A phenylalanine on a helix of the target marked this site, with an open strand edge and a pair of lysines nearby. The target was a diguanylate cyclase phosphodiesterase domain-containing protein from Companilactobacillus, possibly just one domain of it, and the binder was a 63-residue minibinder. All structures and binding outcomes here were predicted by computer, and none was measured.

Target sequence: MSLQNIKEFSLLLHQYNIALVIDDVGTGSNTFDNIKFLLPYVDKIKLAMQNLRMENRAEEIPGYIAFWVKQAKKYCLDMVLEGVEDSNDQVLAEKFGIDLQQGYLYGKPSMV

Starting binder: MLRIKRRRSYFINKNRRVIIRIELENDDGEVITIESVKSPGISLEEWEERLLRKVLEAAEKLQ

The predicted pose of the binder on its target:
């Protein structure tokens, strides 16, 4: 899919209030270098604190949030902090001004 | 052509809205994620069906 097609697809979806999202930014295969070319054309990024915790990297969470807050401001993205488990996580979200938080997944996959 | 890869989930955000998340896959195996806020008064299953119909219609327009 070409870069122009991604831009046009995002514009069409936005007319229906459908968000194009990059999950798990900065972890796994979604490193900044791998996804930075997509950032101008998506609506939302999701930060996965739980991925850092599972890798015993919880101490990196504040810097991880600060980096992606900077990217979200640069590209005018909505930002979601995933893996909110306790009040410490809520304090971090408030410190960086993150309003969208999610703590549940409802996992019923479907196939067409 | 886009197909459902098989992931339906919903979240309850800070504002207590139900968000439906779907992963779609094209013929080359590339995956995209979409999200939409579910309207009140409609089931998750019916909202998901309507959401997918709109997304696939948009993809067809790009050909």
């Amino acid at each position: 899919m070409s870069l122009q097609n991604i831009k046009e697809f995002s514009l069409l979806l936005h007319q229906y209030n459908i968000a194009l999202v990059i999950d798990d930014v900065g972890t796994g295969s979604n490193t900044f270098d791998n996804i930075k070319f997509l950032l101008p054309y998506v609506d939302k990024i999701k930060l996965a604190m739980q991925n850092l915790r599972m890798e015993n990297r919880a101490e990196e969470i504040p810097g991880y949030i600060a980096f992606w807050v900077k990217q979200a401001k640069k590209y005018c993205l909505d930002m979601v902090l995933e893996g909110v488990e306790d009040s410490n996580d809520q304090v971090l979200a408030e410190k960086f001004g993150i309003d969208l938080q999610q703590g549940y997944l409802y996992g019923k996959p479907s196939m067409v | 052509m886009l197909r459902i890869k098989r992931r339906r989930s919903y979240f309850i955000n800070k504002n207590r809205r139900v968000i439906i998340r779907i992963e779609l896959e094209n013929d080359d195996g590339e995956v995209i994620t979409i999200e939409s806020v579910k309207s009140p008064g409609i089931s998750l299953e019916e909202w998901e069906e309507r959401l997918l119909r709109k997304v696939l219609e948009a993809a067809e327009k790009l050909q």

In the starting model, the binder's third strand ran along the target's strand edge, Thr33 and Glu35 making backbone hydrogen bonds with target Val21 and Ala19. The binder's helix lay across target Phe9, Leu12, Tyr16 and Ile18, and its first strand met target Leu105 and Tyr106. Each variant was made from the best design so far, called the reference, and compared with it.

With I19V/E35D, recognition of the target was predicted to deteriorate, and no reliable complex emerged. Binder Ile19 had made no lasting contact, but Glu35 had rested on target Val21 and formed salt bridges with Lys44 and Lys46. Aspartate keeps the charge on a shorter side chain and may have fallen short of those lysines, though its effect was not tested alone.

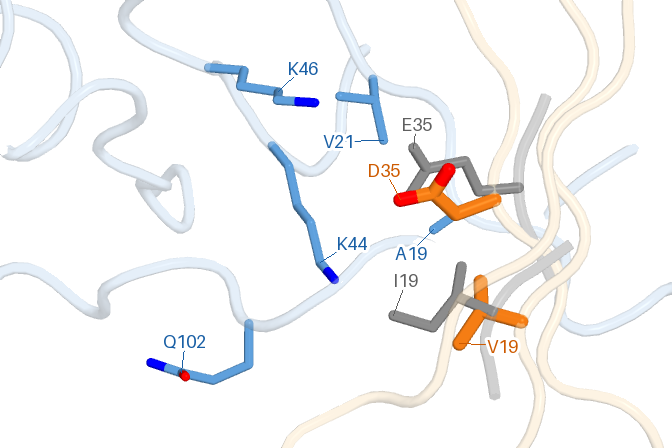
E35D and I19V near target Ala19, Val21, Lys44 and Lys46, with old side chains gray, new ones orange and target residues blue. In every panel, a dashed line is a polar contact in that particular model; a bond that most other predictions lack is treated as absent in the text.

For I34L/E48S/A59I, the computed consequence for complex formation was a loss, again without a dependable placement. In the binder, Ile34 had sat against target Ile18, Ala59 had grazed target Phe9, and Glu48 had been uninvolved. Reshaping the strand residue or enlarging the helix residue could each have upset the fit.

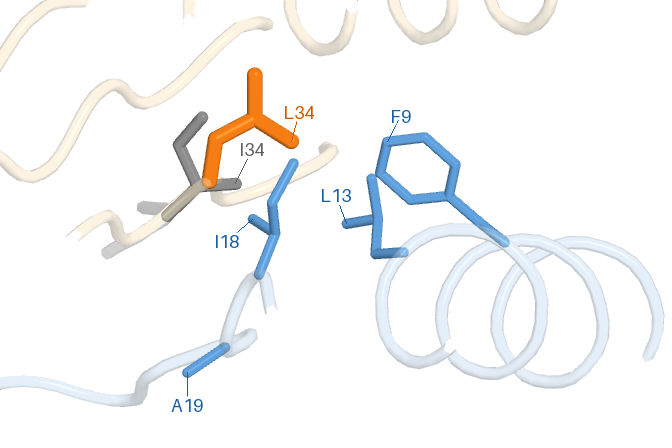
I34L, overlaid on the earlier design's pose, near target Phe9, Leu13, Ile18 and Ala19.

The F11T/I34A/K54R variant was predicted to bind better and became the reference. On the binder's first strand, Phe11 had leaned on target Leu105, whereas Thr11 lay against target Gln102 and hydrogen-bonded to it. Binder Ala34 only brushed target Leu13 and residues 18 to 20, while Arg54 extended the old lysine's contact with target Tyr16 to Ile18. The binder shifted, bringing its Leu24 onto target Phe9 and its Ala58 onto Leu13. The smaller residue at 34 may have let it settle, but no single change could be credited.

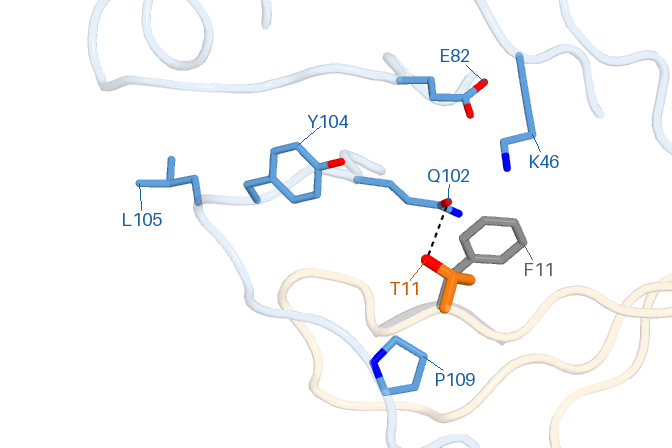
F11T with target Gln102, Tyr104, Leu105 and Pro109.

When R21E/A34L/K61D was made, predicted recognition fell sharply and the complex could not be modelled with confidence. Binder Arg21, on the second strand, had formed a salt bridge with target Asp23 while lying close to Lys46, so glutamate would trade that bridge for repulsion. Leucine added bulk at binder position 34, and aspartate shortened the helix side chain that had touched target Leu12. Any of these might have contributed.

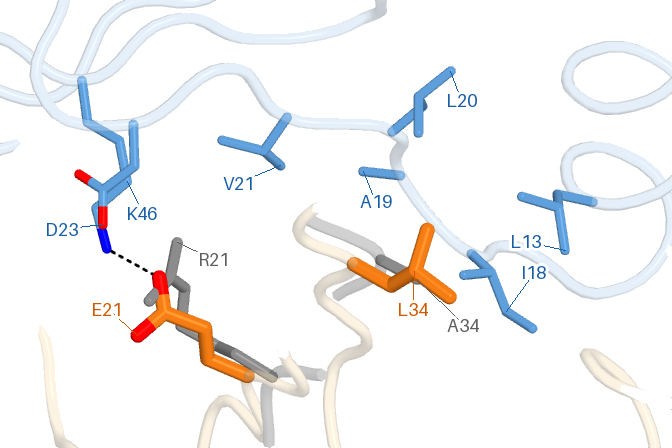
A34L and R21E near target Leu13, Ile18, Asp23 and Lys46.

T11K/R21D/A34V made no appreciable difference to computed complex formation, and the reference was kept. Binder Asp21 swapped partners, forming a salt bridge with target Lys46 but now sitting near the acidic Asp23 and Glu82. Binder Lys11 lost the threonine's hydrogen bond to target Gln102, while Val34 made firmer contact with target Ile18. The binder moved, and its Glu35 came to rest against target Lys44. Gains and losses seem to have cancelled.

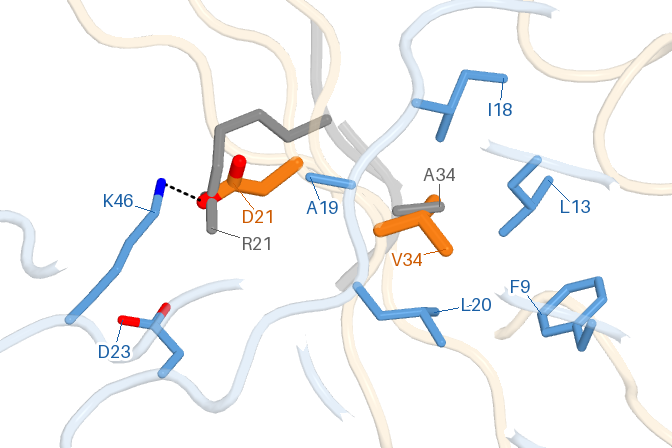
A34V and R21D near target Ile18, Leu20, Asp23 and Lys46.

The L2F/R8K/K14R variant was expected to bind far worse. Near the binder's amino terminus, Phe2 kept the leucine's contact with target Met1 but lost Phe9. Binder Lys8 only skimmed the target's tail, much as arginine had. Binder Arg14 stayed against target Tyr106 and replaced a hydrogen bond to the Asp99 backbone with a salt bridge to that residue. The new bridge evidently did not compensate, as binder Thr11, Arg54 and Ala58 also let go of target Gln102, Ile18 and Leu13, respectively.

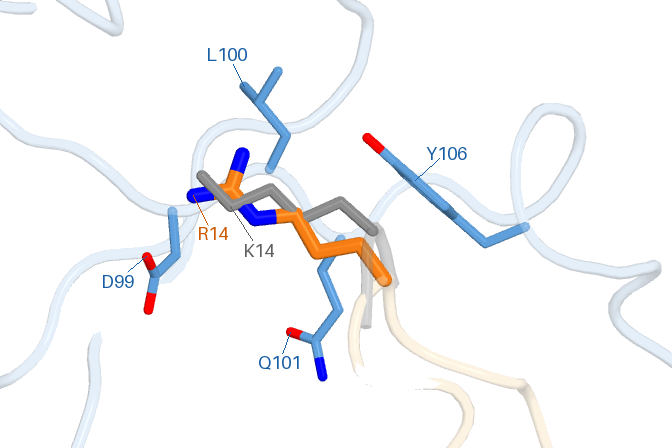
K14R with target Asp99, Leu100, Gln101 and Tyr106.

On making K14R/A58L, modelled recognition deteriorated. This time binder Arg14 found no lasting partner, giving up target Asp99 and Tyr106, and the bond between binder Thr11 and target Gln102 was lost again. In the binder's helix, Leu58 added target Tyr16 to the alanine's contacts with Phe9, Leu12 and Leu13, and Ala59 closed onto Phe9. Extra hydrophobic contact there apparently did not offset the loosened first strand.

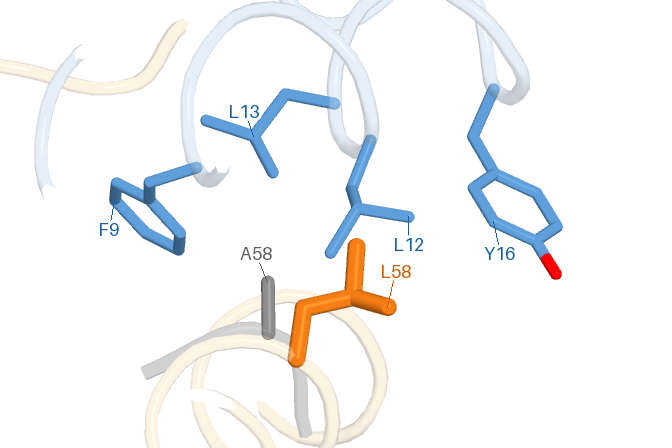
A58L against target Phe9, Leu12, Leu13 and Tyr16.

For E30D/V31M/L62F, the predicted effect on the complex was a large loss. Binder positions 30 and 31, on the third strand, lost their faint contacts, including those with target Asn30. Near the binder's end, Phe62 touched target Glu8, Phe9 and Leu12, where leucine had touched Asn5, Glu8 and Phe9. The hydrogen bond from binder Thr11 to target Gln102 also disappeared. These modest differences did not explain so large a drop.

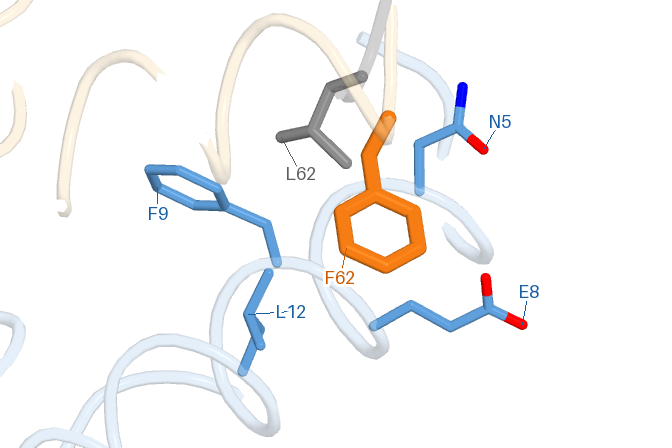
L62F beside target Asn5, Glu8, Phe9 and Leu12.

The T11E/E23Q/A34I variant was predicted to bind worse. Binder Glu11 no longer engaged target Gln102, and Gln23 removed an unfavorable pairing with target Asp23 without gaining a partner. Binder Ile34 regained its contact with target Ile18, and Glu30 bonded to the backbone of target Met1, but binder Arg54 and Ala58 came away from target Ile18 and Leu13. This was the reverse of what had accompanied I34A, suggesting that isoleucine here held the helix slightly off the target.

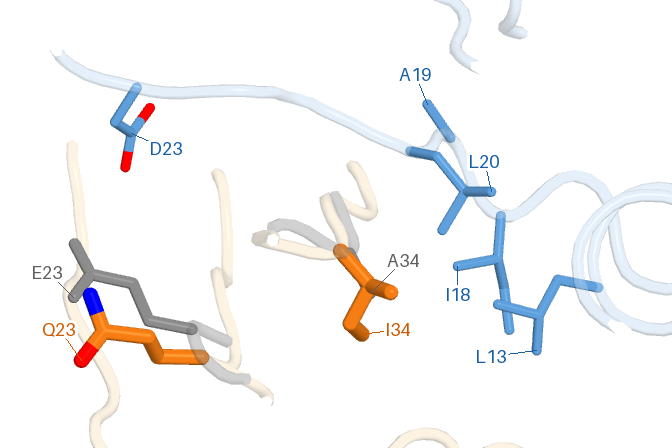
A34I and E23Q near target Leu13, Ile18, Leu20 and Asp23.

With K14E/R21D, computed recognition declined. Binder Glu14 lost the lysine's contacts with target Asp99 and Tyr106 and found no others, and binder Thr11 lost its bond to target Gln102. Binder Asp21 again paired with target Lys46 in place of Asp23. With one salt bridge simply exchanged for another, the weaker hold of the first strand was a plausible cause.

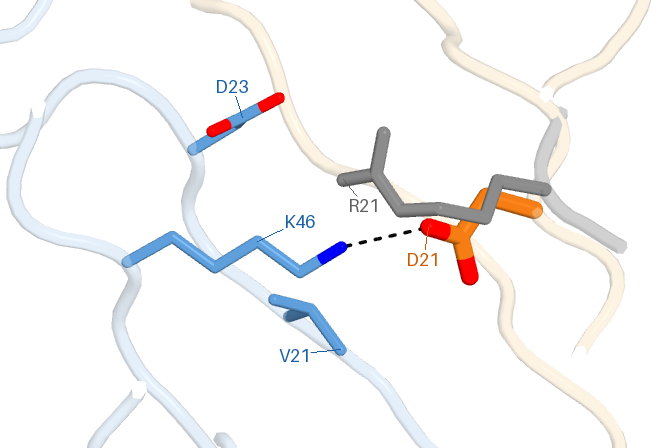
R21D near target Val21, Asp23 and Lys46.

R7L/K14E brought a large predicted gain in complex formation and became the reference. Binder position 7 made no lasting contact as either arginine or leucine. The binder repositioned, however, and its Glu14 left the lysine's old partners, target Asp99 and Tyr106, to form salt bridges with Lys44 and Lys46 and lie against Val80. Binder Thr11 moved from target Gln102 to Val112, Asn13 hydrogen-bonded to target Ser110, and Ala58 lost target Leu13. An acid suits that lysine pair, yet the same glutamate had found no partner alongside R21D. Perhaps Asp21 had competed for target Lys46, or Leu7 helped the strand move.

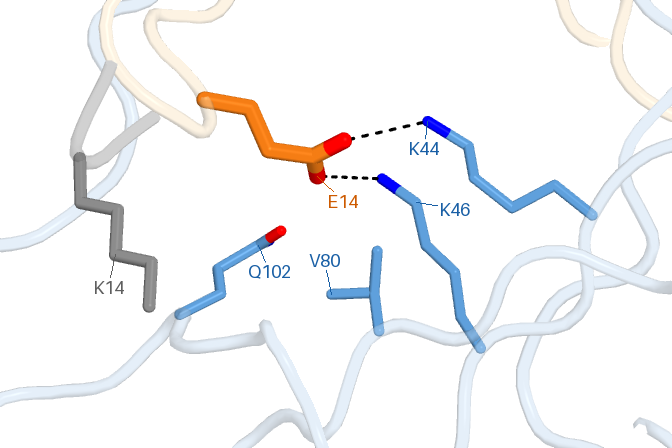
K14E with target Lys44, Lys46, Val80 and Gln102, the old binder overlaid on the new pose.

The S9L/R50E/L52K variant was expected to bind far worse and could not be placed reliably. None of these binder residues had been in stable contact with the target, so the contacts offered no explanation. A charge reversal and the loss of a leucine in the helix may have disturbed the binder's own fold.

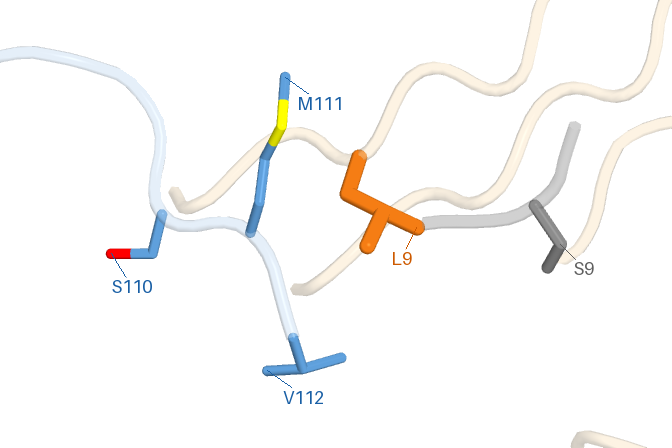
S9L, overlaid on the earlier design's pose, near target Ser110, Met111 and Val112.

Under S9L/N15T/R21D, predicted recognition dropped steeply, leaving no trustworthy complex. Binder Asn15, in a loop, had only grazed target Leu100 and Gln101. Losing binder Arg21 removed the bridge to target Asp23 and added an acid near Lys46, which binder Glu14 and Glu35 already served. S9L was shared with the previous variant and was also suspect.

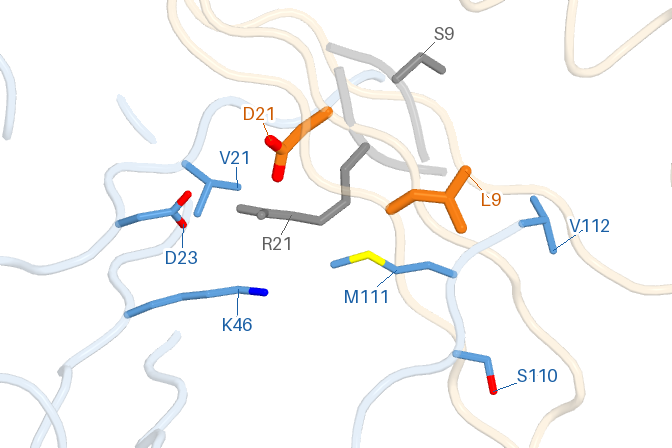
R21D and S9L, overlaid on the earlier design's pose, near target Asp23, Lys46, Ser110 and Val112.

For L51I/A59V/K61E, all in the binder's helix, the computed result was a gain, and the variant became the reference. Ile51 kept the contact with target Ile18, and Glu61 kept that with target Leu12. Val59 sat properly against target Phe9, which alanine had only brushed. Binder Val55 and Leu62 also gained contact with target Ile18 and Leu12, respectively. The helix seemed to fit the hydrophobic face more snugly, although the changes were not separated.

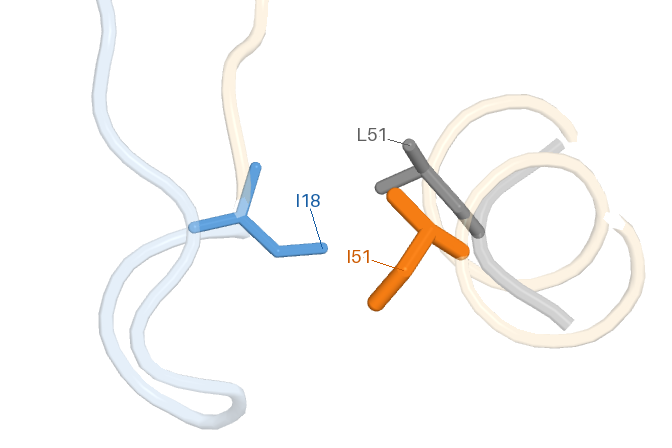
L51I beside target Ile18.

The N13I/A34G/V59S variant was predicted to bind far worse. Binder Ile13 left the asparagine's light contacts with target Ser110 and Val112 for a backbone bond to Gly103 and contact with Tyr106. Binder Gly34 lost touch with target Leu13, and Ser59 only skimmed Phe9. As the binder moved it picked up contacts with target Pro109, Met1 and Phe9, but its Thr33 lost a hydrogen bond to target Asp23 and its Val55 left Ile18. Glycine tends to weaken a strand and serine covers an aromatic ring poorly, so both may have loosened the center of the interface.

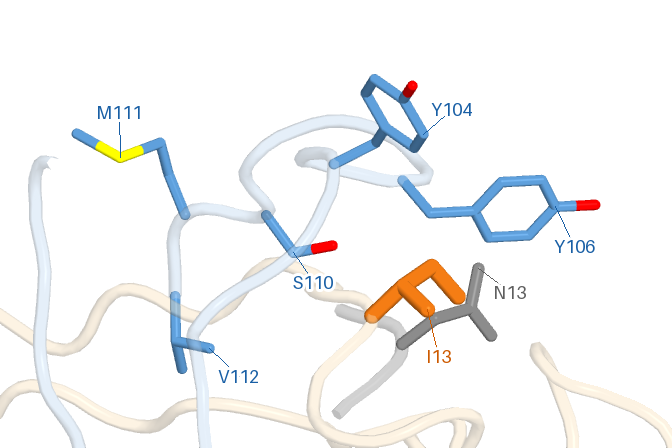
N13I near target Tyr104, Tyr106, Ser110 and Val112.

Once M1T/E35Y was introduced, modelled recognition deteriorated greatly and no convincing complex remained. Binder Met1 had helped cover target Phe9, a job for which threonine is short and polar. Tyrosine at binder position 35 could not reproduce the salt bridges to target Lys44 and Lys46. Together with the E35D variant, this pointed to a need for both the charge and the reach of glutamate.

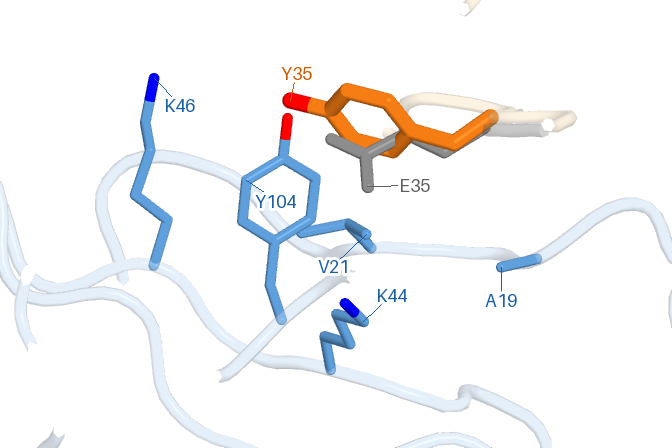
E35Y near target Ala19, Val21, Lys44 and Lys46.

R17E/R21D/R54L carried a large predicted loss, with the binder's position left uncertain. Binder Arg17 had no lasting partner, but Arg21 had bridged to target Asp23 and Arg54 had lain against target Tyr16. Removing all these arginines made the binder much more negative, which may have compounded the loss of those contacts.

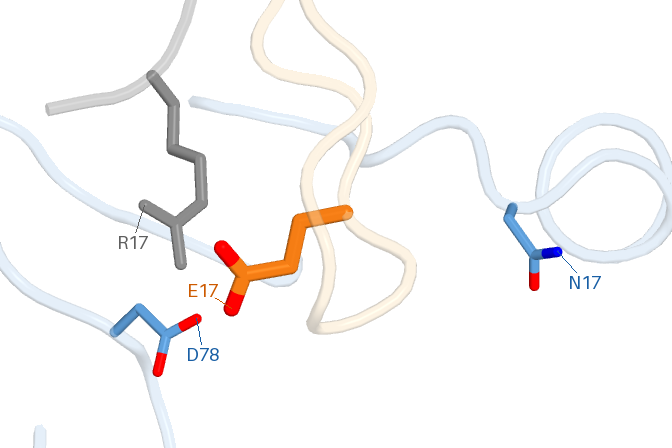
R17E, overlaid on the earlier design's pose, near target Asn17 and Asp78.

The I12M/N13V/A34T variant was expected to bind worse. Binder Met12 touched target Gln101 where isoleucine had rested on Pro109, and Val13 drifted from target Ser110 and Val112 to weak contacts with residues 102 to 104. Binder Thr34 met target Ile18, placing a hydroxyl in mostly hydrophobic surroundings. The first strand's departure from the target's tail may have mattered as well.

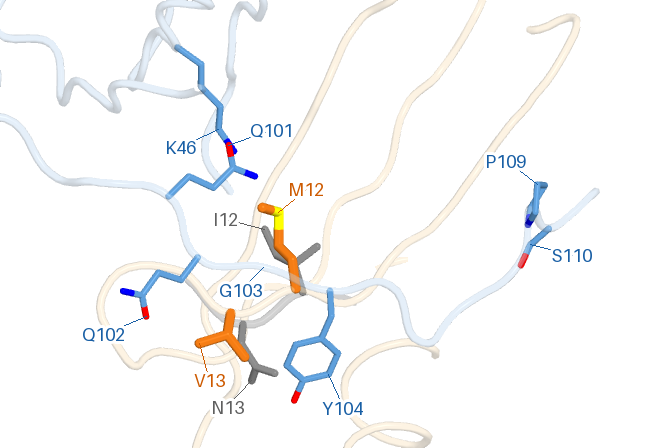
I12M and N13V among target Gln101, Gln102, Tyr104, Pro109 and Ser110.

With I12D/I32T, predicted recognition fell heavily and no credible complex was found. Binder Ile12 had rested on target Pro109, and Ile32, on the third strand, had nestled among target Met1, Ile6 and Leu20. Both changes put polar groups against nonpolar surfaces, a likely reason for the result.

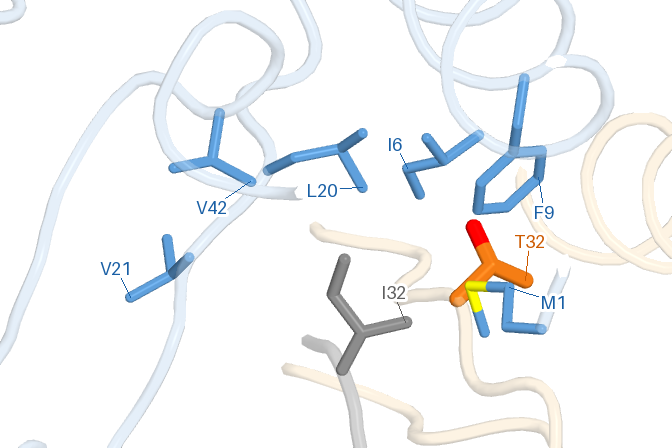
I32T, overlaid on the earlier design's pose, near target Met1, Ile6, Phe9 and Leu20.

The best design overall therefore combined F11T/I34A/K54R, R7L/K14E and L51I/A59V/K61E. It was predicted to bind far better than the starting design, and its interface was modelled with confidence.

Final binder: MLRIKRLRSYTINENRRVIIRIELENDDGEVITAESVKSPGISLEEWEERILRRVLEAVEELQ

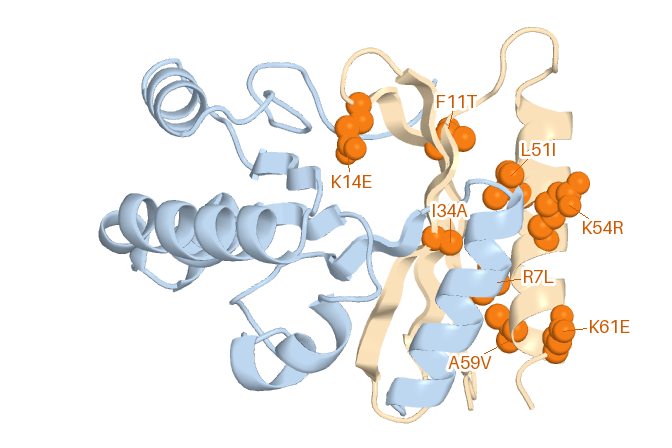
The whole final complex, with the target pale blue, the binder pale orange and side chains that differ from the start shown as orange spheres.

The predictions favored a binder that paired a strand with target Ala19 and Val21, through its positions 35 and 33, and covered the neighboring hydrophobic face. Binder Met1, Leu2, Leu24, Ala58, Val59 and Leu62 surrounded target Phe9, while Ile32 met target Ile6 and Leu20, and Ile51 and Val55 met target Ile18. Small to medium nonpolar side chains suited this face, with longer charged ones at its rim, where binder Arg54 and Glu61 lay on target Tyr16 and Leu12. Alanine was the preferred residue at binder position 34, with valine tolerated in one combination.

Among the target's charged residues, Lys44 and Lys46 were best served by glutamates at binder positions 14 and 35, and Asp23 by arginine at 21. On the binder's first strand, Thr11 and Ile12 held target Val112 and Pro109. The predictions argued against replacing binder Glu35, putting an acid at 21 alongside Glu14, using leucine or glycine at 34, or making positions 12, 32 and 59 polar. Because changes always came in combination, these preferences were inferences, and none was established for a single residue.